The starting design is a 121-residue nanobody modelled against a peptidyl-prolyl cis-trans isomerase from perching birds (Passeriformes). All structures and binding outcomes here are computed, and none has been measured.

Target sequence: MAVLLETTAGDLVIDLYTEERPQACLNFLKLCKVKYYNYCLIHHVQQDFIIQTGDPTGTGHGGESIFRQLYGDQARYFEAEKVPRIRHKKKGTVSMVNNGSDQHGSQFLITTGENLDYLDGVHTVFGEVTEGLDVLNTINETFVDKDFIPYQDIRINHAVILDDPFDDPPALVKSCSSLILIKVCL

Starting design: QVQLQESGGGLVQAGGSLRLSCAASRSMDSMDSWNWYRQPPGMQRELVATIWSDGSTDYADSVKGRFTISRDRARNTVYLQMNSLKPEDTGVYYCNAYKVRGGIIIKKPYWGQGTQVTVSS

Here is the predicted structure of the unmutated complex.
């Protein structure tokens, strides 16, 4: 199962560990499907360590799981999947970002360093970059300020689902064309 | 900001024991994990032992049953008790501490300077 990230720096293909990480992969795939990641900044780049993205606010403080759209505000985050153990061993490892309470929203990281074992069990590995490692290296080498914010914006223009093994939950909203009684497109 | 200092290394005969200490310059009670690593000569640094904030521990297979990680909160110190030492345990031993920051800038852990352990055959 794979997602194509079309970034302003080029294309990345991420293979997902759907059997090992069913909730994280469901969350990621459905957020892609509803265009939640469209135009998200790669908001932090730390050379030879990680890149962070998946926050529509671009600040590192925002983001929410797909389960908020399905089940309401109490489901803004979902619990980290810890079994089986999957390590941050190689460059291009893709993980859900821990919110500080062993929960995840929408933010994810991609490793640009190797053997980052101190991330194991903290940030949940759910995939790997299989194509576009040269693009990842280009992003890795971008100039950043003292807070690791790129001077030139790098954005996920589109997240293209190449195969989605999960059925859509009944409450999933794909567009802003729904009746406007209570909800508006965010 | 936080300084970590390893100590307790040295030269020891195979089969011997050492206790490494990692002292922090200030309280580390807010950290999520404390870790010992080692770097054998000419090789990359490898994880040896972890103690988590809930007190649980994890060990590399090569040291299970021989090494014990522990923590003294009152002294802001993490220990590595190394028993039944082998020549392959030779290397520089480092400690670190790690804290998750809730999706803001994810930071590398705080590292010590290292302490040399040499196990002669």
């Amino acid at each position: 199962m794979a997602v194509l990230l079309e970034t302003t720096a080029g294309d990345l293909v991420i293979d997902l560990y759907t059997e090992e990480r069913p909730q994280a992969c469901l969350n990621f795939l459905k957020l892609c499907k509803v265009k939640y990641y469209n135009y998200c900044l790669i908001h932090h780049v730390q050379q030879d360590f990680i890149i962070q993205t998946g926050d529509p606010t671009g600040t590192g403080h925002g983001g929410e799981s797909i389960f908020r759209q399905l089940y309401g505000d109490q489901a803004r985050y979902f619990e980290a999947e810890k079994v089986p153990r999957i390590r941050h061993k190689k460059k291009g490892t893709v993980s859900m970002v821990n919110n500080g309470s062993d929960q995840h929203g929408s933010q994810f990281l991609i490793t640009t360093g190797e053997n980052l074992d101190y991330l194991d069990g903290v940030h949940t590995v759910f995939g790997e970059v299989t194509e576009g490692l040269d693009v990842l290296n280009t992003i890795n080498e971008t100039f950043v300020d003292k807070d690791f914010i790129p001077y030139q914006d790098i954005r996920i223009n589109h997240a293209v689902i190449l195969d989605d093994p999960f059925d859509d939950p009944p409450a999933l909203v794909k567009s802003c064309s729904s009746l406007i009684l209570i909800k508006v497109c965010l | 900001q936080v300084q970590l200092q390893e100590s307790g290394g040295g030269l020891v005969q195979a089969g011997g024991s050492l206790r490494l200490s990692c002292a922090a310059s200030r309280s580390m009670d807010s950290m999520d994990s404390w870790n010992w690593y080692r770097q054998p000569p000419g090789m990359q640094r490898e994880l040896v032992a972890t103690i988590w904030s809930d007190g649980s521990t994890d060990y590399a297979d090569s040291v299970k049953g021989r090494f014990t990680i522990s923590r003294d909160r009152a002294r802001n110190t993490v220990y590595l008790q190394m028993n039944s030492l082998k020549p392959e345990d030779t290397g520089v031993y480092y400690c670190n501490a790690y804290k998750v920051r809730g999706g803001i800038i994810i930071k590398k852990p705080y590292w010590g300077q290292g302490t040399q352990v040499t196990v002669s055959s």

Residues are numbered sequentially along each chain, without an antibody numbering scheme. The nanobody sits on the target mainly through CDR3. Binder I106 fills a pocket lined by target F49, I50, Q52, V97 and H123, while its backbone hydrogen-bonds to target Q46 and Q52. The backbones of binder G103 and I104 also bond to Q52.

Around this pocket, binder I105 lies against target H44, D147 and F148, and binder K108 against target F49. Binder Y98 covers target Y118, L119 and V122 and hydrogen-bonds to H123. In CDR2, binder D58 forms a salt bridge with target R85.

## Trial 1: D58E

The CDR2 substitution D58E leaves predicted binding about the same. The longer glutamate keeps the salt bridge to target R85, lies against that residue and also pairs with target R87. Elsewhere, binder Y37 gains a hydrogen bond to the backbone of target Y118. These additions bring no clear benefit, and the starting design remains the running best.

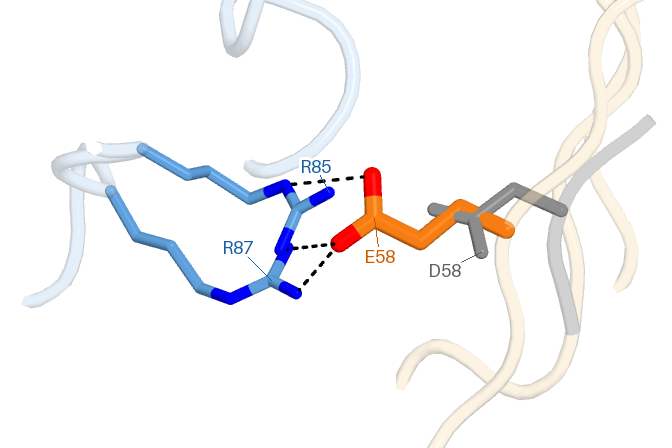
D58E beside target R85 and R87, with the old side chain in gray, the new one in orange and target residues in blue. These views use one predicted model apiece and draw its polar contacts as dashes; a bond that most other predictions lack is treated as absent in the text.

## Trial 2: I106R

With I106R in CDR3, the modelled interface deteriorates. Isoleucine fills the largely nonpolar pocket around target F49, I50 and V97, whereas the arginine variant cannot be placed reliably on the target. A plausible reading is that this design has no good way to make up for losing its hydrophobic anchor. The substitution is dropped.

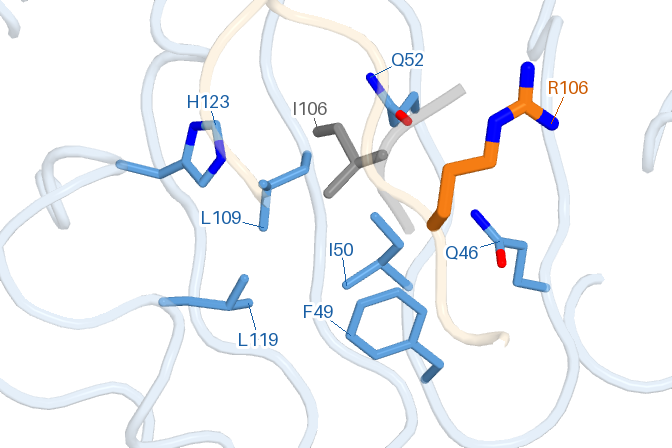
I106R with target Q46, F49, I50, Q52, L109, L119 and H123.

## Trial 3: K108S

Predicted binding is weaker after K108S, also in CDR3. Lysine rests against target F49, but with serine the binding position becomes uncertain, so new contacts cannot be read. Serine may be too short to cover the ring as the hydrocarbon stem of lysine can. K108 stays.

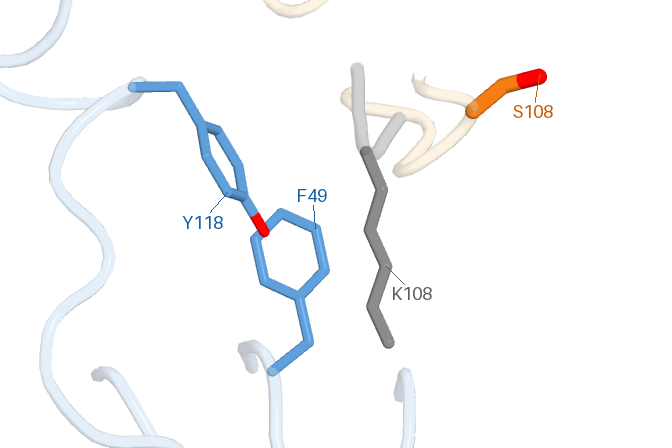
K108S near target F49 and Y118.

## Trial 4: V100E

V100E in CDR3 makes little difference to the modelled interface. Glutamate touches target N98 and V122 just as valine does, and binder I104 picks up contacts with target H44 and G60. The position seems to tolerate a charge without profiting from it, and the running best is unchanged.

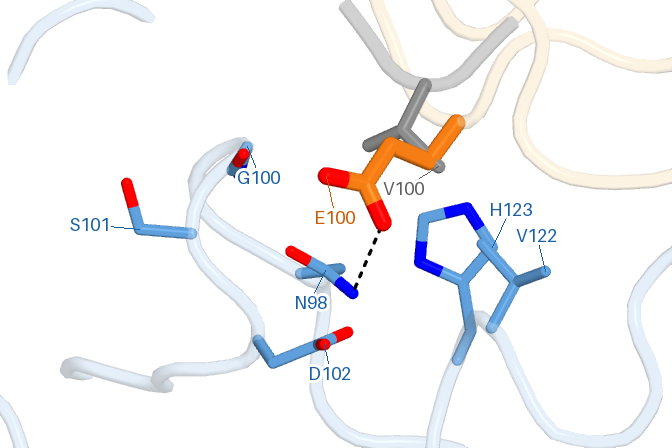
V100E among target N98, G100, S101, D102, V122 and H123.

## Trial 5: V100L

With V100L, predicted binding holds level. The larger leucine keeps the contact with target V122 but loses the one with N98, while binder R45 in the framework gains a salt bridge to target D117. Extra hydrophobic bulk appears to offer nothing here, so valine is retained.

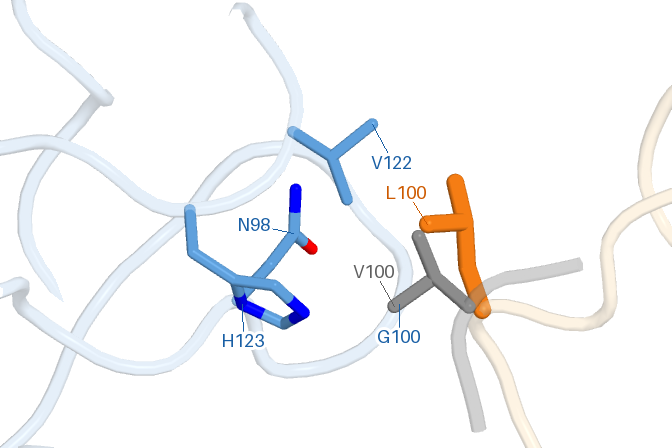
V100L with target N98, G100, V122 and H123.

## Trial 6: I105R

The modelled interface neither improves nor deteriorates with I105R in CDR3. Arginine still lies against target H44 and F148, and trades the contact with D147 for one with Q46. This patch is probably more open to solvent than the neighbouring pocket, which would let it accept a charged tip. The substitution is not kept.

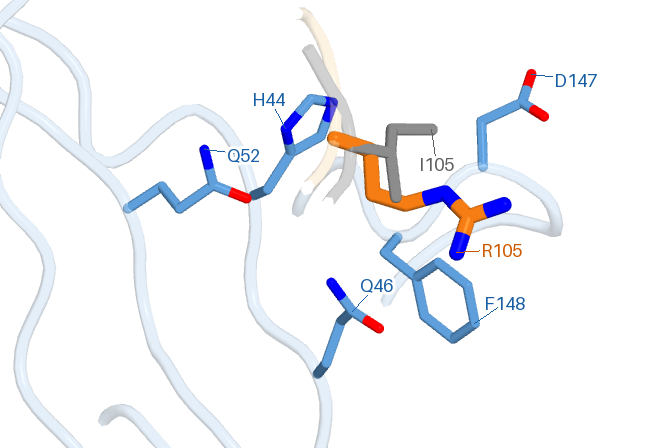
I105R beside target H44, Q46, Q52, D147 and F148.

## Trial 7: K108R

K108R gives much the same predicted binding as the running best. Arginine preserves the contact with target F49 and adds a hydrogen bond to the backbone of target Q47. One long, positively charged side chain apparently stands in for the other, and lysine remains.

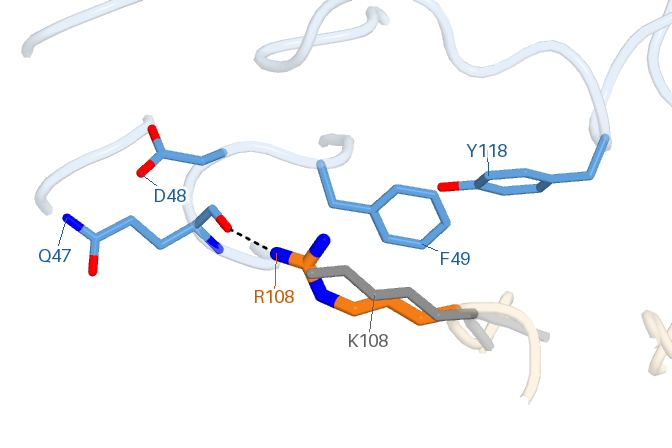
K108R with target Q47, D48, F49 and Y118.

## Trial 8: K108F

K108F weakens predicted binding. An aromatic ring might seem a natural partner for target F49, which the lysine contacts, yet no dependable bound arrangement emerges. Taken with the serine and arginine results, this suggests that the position favors length and flexibility, perhaps with positive charge, over hydrophobicity alone. The starting design is still the running best.

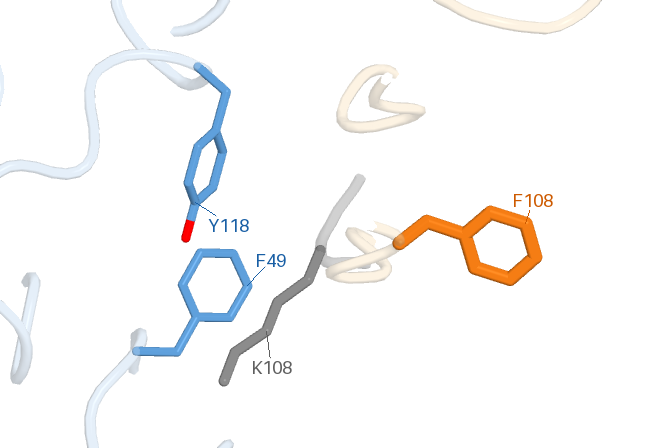
K108F near target F49 and Y118.

## Trial 9: W52L

The modelled interface improves greatly with W52L in CDR2. Tryptophan only grazes target D120, whereas leucine settles against target G121. Binder D32 now reaches target V122 and binder D58 lies against target R85, although binder V100 loses V122 and binder D54 comes close to the like-charged target D102.

The smaller side chain probably lets this face of the nanobody seat more closely on the target loop. The W52L design becomes the running best.

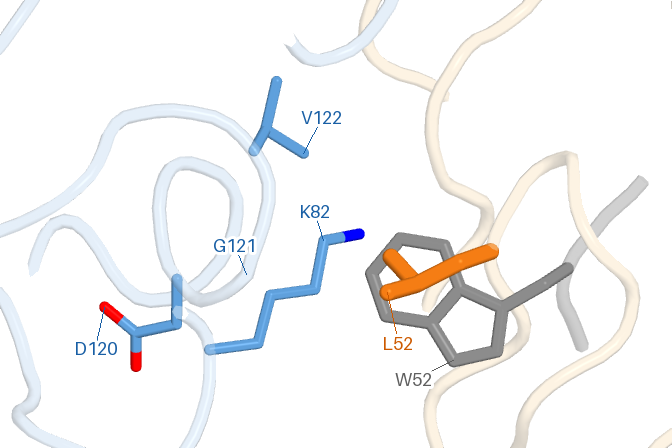
W52L with target K82, D120, G121 and V122.

## Trial 10: S33L

After S33L in CDR1, predicted binding is weaker. Serine's hydrogen bond to the backbone of target Y118 gives way to a leucine contact with target V122. Binder V100 regains V122, but binder D32 loses it, binder L52 leaves target G121, and binder D54 moves away from target D102. The added bulk seems to undo the seating gained with W52L, so S33 stays.

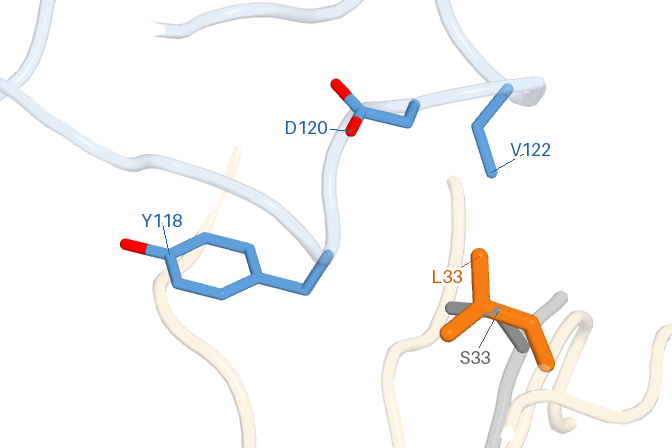
S33L beside target Y118, D120 and V122.

## Trial 11: S56D, I105V and K107R

Made together, S56D in CDR2 and I105V and K107R in CDR3 strengthen predicted binding. Serine 56 has no steady partner, while aspartate forms a salt bridge with target R85. Binder I105 by now only skims target Q46 and Q52, whereas valine rests against target H44 and F148. Position 107 brushes target F49 both before and after.

Either the charge pair or the new packing could help, but their effects cannot be separated. All three substitutions enter the running best.

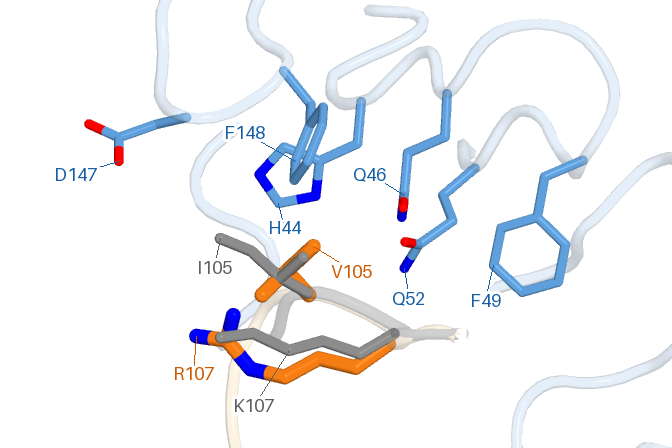
I105V and K107R with target H44, Q46, F49, Q52, D147 and F148.

## Trial 12: D32A

D32A in CDR1 improves the modelled interface. Both aspartate and alanine lie against target V122, so the contacts alone do not explain the gain. One possibility is that alanine avoids the cost of stripping water from a carboxylate beside a nonpolar side chain. A32 is carried forward.

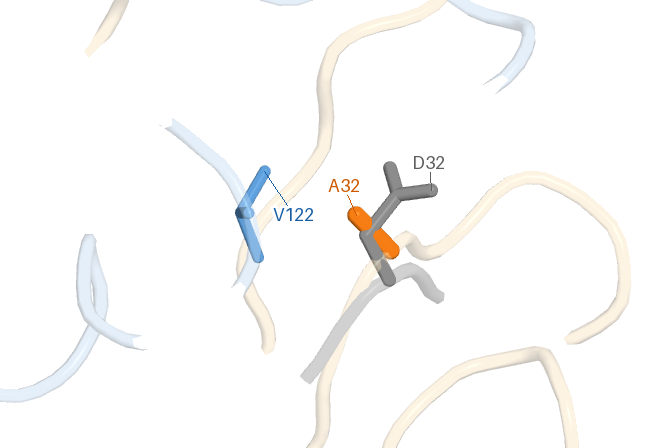
D32A next to target V122.

## Trial 13: D54S

Predicted binding hardly moves with D54S in CDR2. Aspartate forms a salt bridge with target K82 but also sits near the negative target D102, while serine has no lasting contact. Removing an attraction and a repulsion together may roughly cancel out. The running best keeps D54.

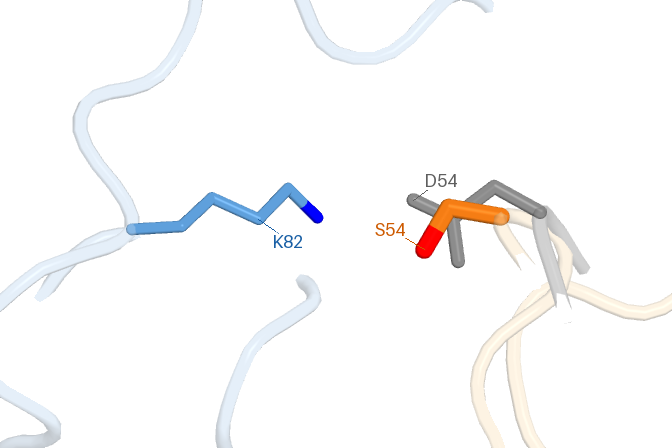
D54S near target K82.

## Trial 14: S33A

S33A leaves the modelled interface essentially as it is. In the running best, serine makes only glancing contact with target Y118 and V122, and alanine does likewise with V122. The hydroxyl therefore looks dispensable in this design, provided the residue stays small. The substitution is not adopted.

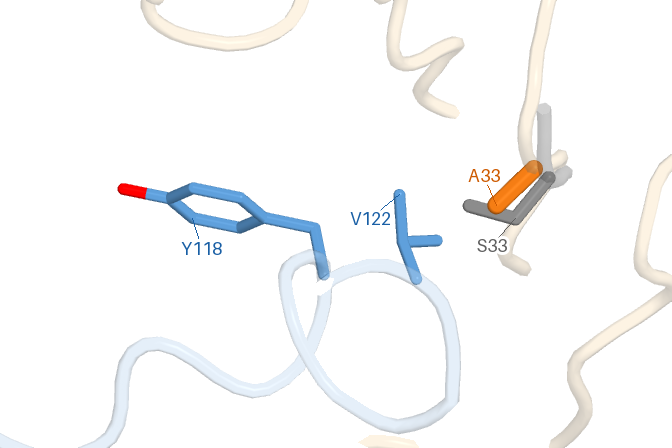
S33A with target Y118 and V122.

## Trial 15: S33F

Predicted binding is far weaker with S33F. Phenylalanine presses against target V122, which serine only brushes, and the nanobody shifts. Binder A32, L47 and L52 lose their contacts with target V122, D117 and G121, respectively. A new salt bridge from binder R45 to target D117 and a contact between binder W111 and target Y118 do not compensate.

With alanine tolerated, leucine harmful and phenylalanine much more so, position 33 appears short of room. Serine is retained.

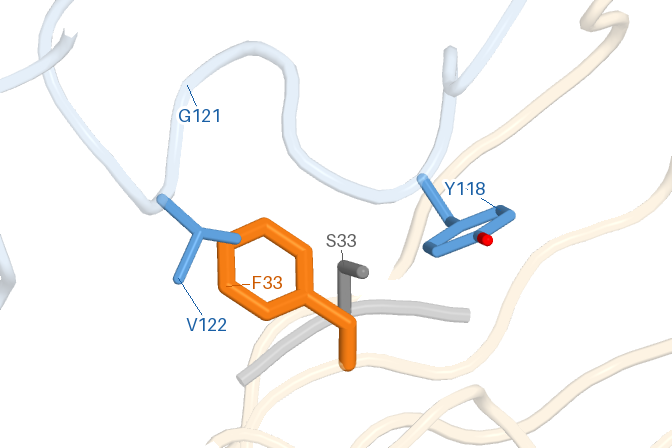
S33F beside target Y118, G121 and V122.

## Trial 16: I106R

I106R, tried again on the present running best, makes predicted binding stronger. Arginine gives up isoleucine's pocket contacts and backbone hydrogen bonds, and only grazes target F49. Binder Y37 and S53 gain hydrogen bonds to target D117 and D102, respectively, and binder L52 reaches target K82. Meanwhile, binder Y98 loses target H123, and binder I104 loses its backbone bond to target Q52.

The pocket is still filled. In the resulting design, binder V105 occupies it and makes the backbone bonds to target Q46 and Q52, while binder I104 covers target H44 and F148. The loop thus appears to have slipped by one residue. The substitutions adopted since trial 2 presumably permit this, though none is isolated as the cause. This design becomes the running best.

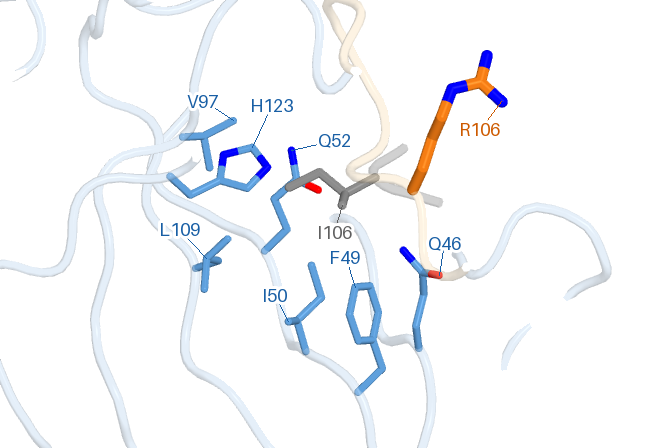
I106R with target Q46, F49, I50, Q52, V97, L109 and H123.

## Trial 17: D56I

The modelled interface is about as good with D56I in CDR2 as without it. Aspartate now has only marginal contact with target K82 and R85, so there is no steady salt bridge to lose. Isoleucine leans on K82, as binder D54 then does too, for no clear gain. D56 stays.

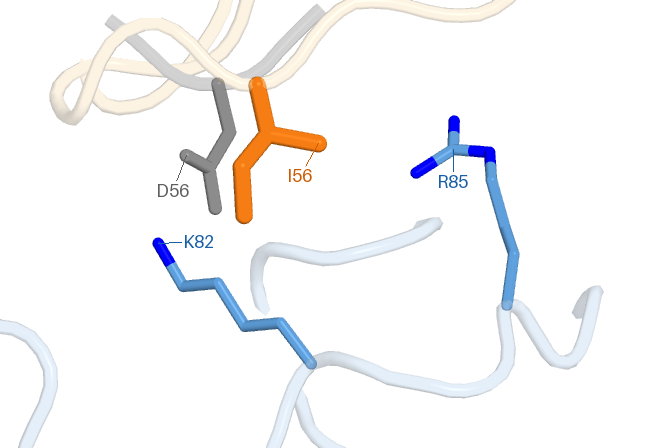
D56I near target K82 and R85.

## Trial 18: D56G, V105Y and R107G

Combining D56G in CDR2 with V105Y and R107G in CDR3 makes the modelled interface deteriorate sharply. G56 loses aspartate's faint contacts. Y105 touches target I50 and H123 and hydrogen-bonds to the latter, but lacks valine's packing with target F49, Q52, V97 and L109 and its backbone bonds to Q46 and Q52. G107 makes a backbone bond to target Q46 in place of arginine's contacts with target Q47, F49 and Y118.

Elsewhere, binder S33, G103 and I104 find new contacts, while those gained by binder Y37, L52 and S53 in trial 16 disappear. Tyrosine may be too large for the pocket, and the glycines may loosen their loops, but no single substitution can be blamed. None is kept.

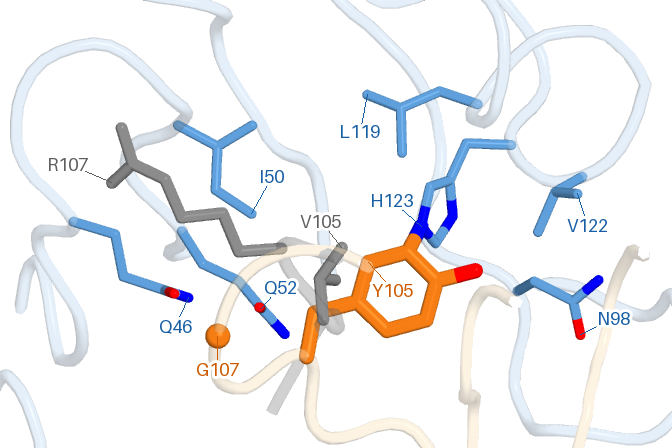
V105Y and R107G with target Q46, I50, Q52, N98, L119, V122 and H123.

## The best design

The best design overall comes from trial 16 and carries D32A, W52L, S56D, I105V, I106R and K107R. Its predicted binding is far stronger than that of the starting design, and its interface is modelled with confidence.

Final design: QVQLQESGGGLVQAGGSLRLSCAASRSMDSMASWNWYRQPPGMQRELVATILSDGDTDYADSVKGRFTISRDRARNTVYLQMNSLKPEDTGVYYCNAYKVRGGIVRRKPYWGQGTQVTVSS

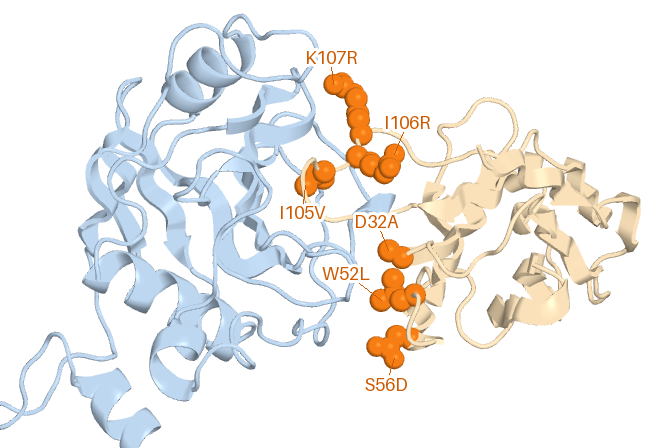
The whole final complex, with the target in pale blue, the binder in pale orange and the side chains that differ from the start as orange spheres.

## What this target wants from a binder

The predictions favor a CDR3 that places a branched aliphatic side chain in the pocket of target F49, I50, V97 and H123, with backbone hydrogen bonds to target Q46 and Q52. Binder I106 does this at first and V105 at the end, so it pays to check which residue holds the pocket before judging a substitution. Two positions further along, a long, basic side chain (K108, later R107) lies against target F49. Binder I104 covers target H44 and F148, while Y98 and P109 supply ring surfaces for target Y118.

Against the target loop at G121 and V122, the predictions favor modest side chains: leucine at binder position 52, alanine at 32, and serine or alanine at 33. An acidic residue at binder position 58 complements target R85 and R87, and binder Y37 and S53 offer hydrogen bonds to target D117 and D102. Binder positions 54, 56 and 100 tolerate the single substitutions tried there.

The predictions disfavor bulk at binder position 33, tryptophan at 52, aspartate at 32, and serine or phenylalanine in place of the lysine that covers target F49. They also argue against putting a charged or bulky residue at the pocket position unless an aliphatic neighbour can take its place.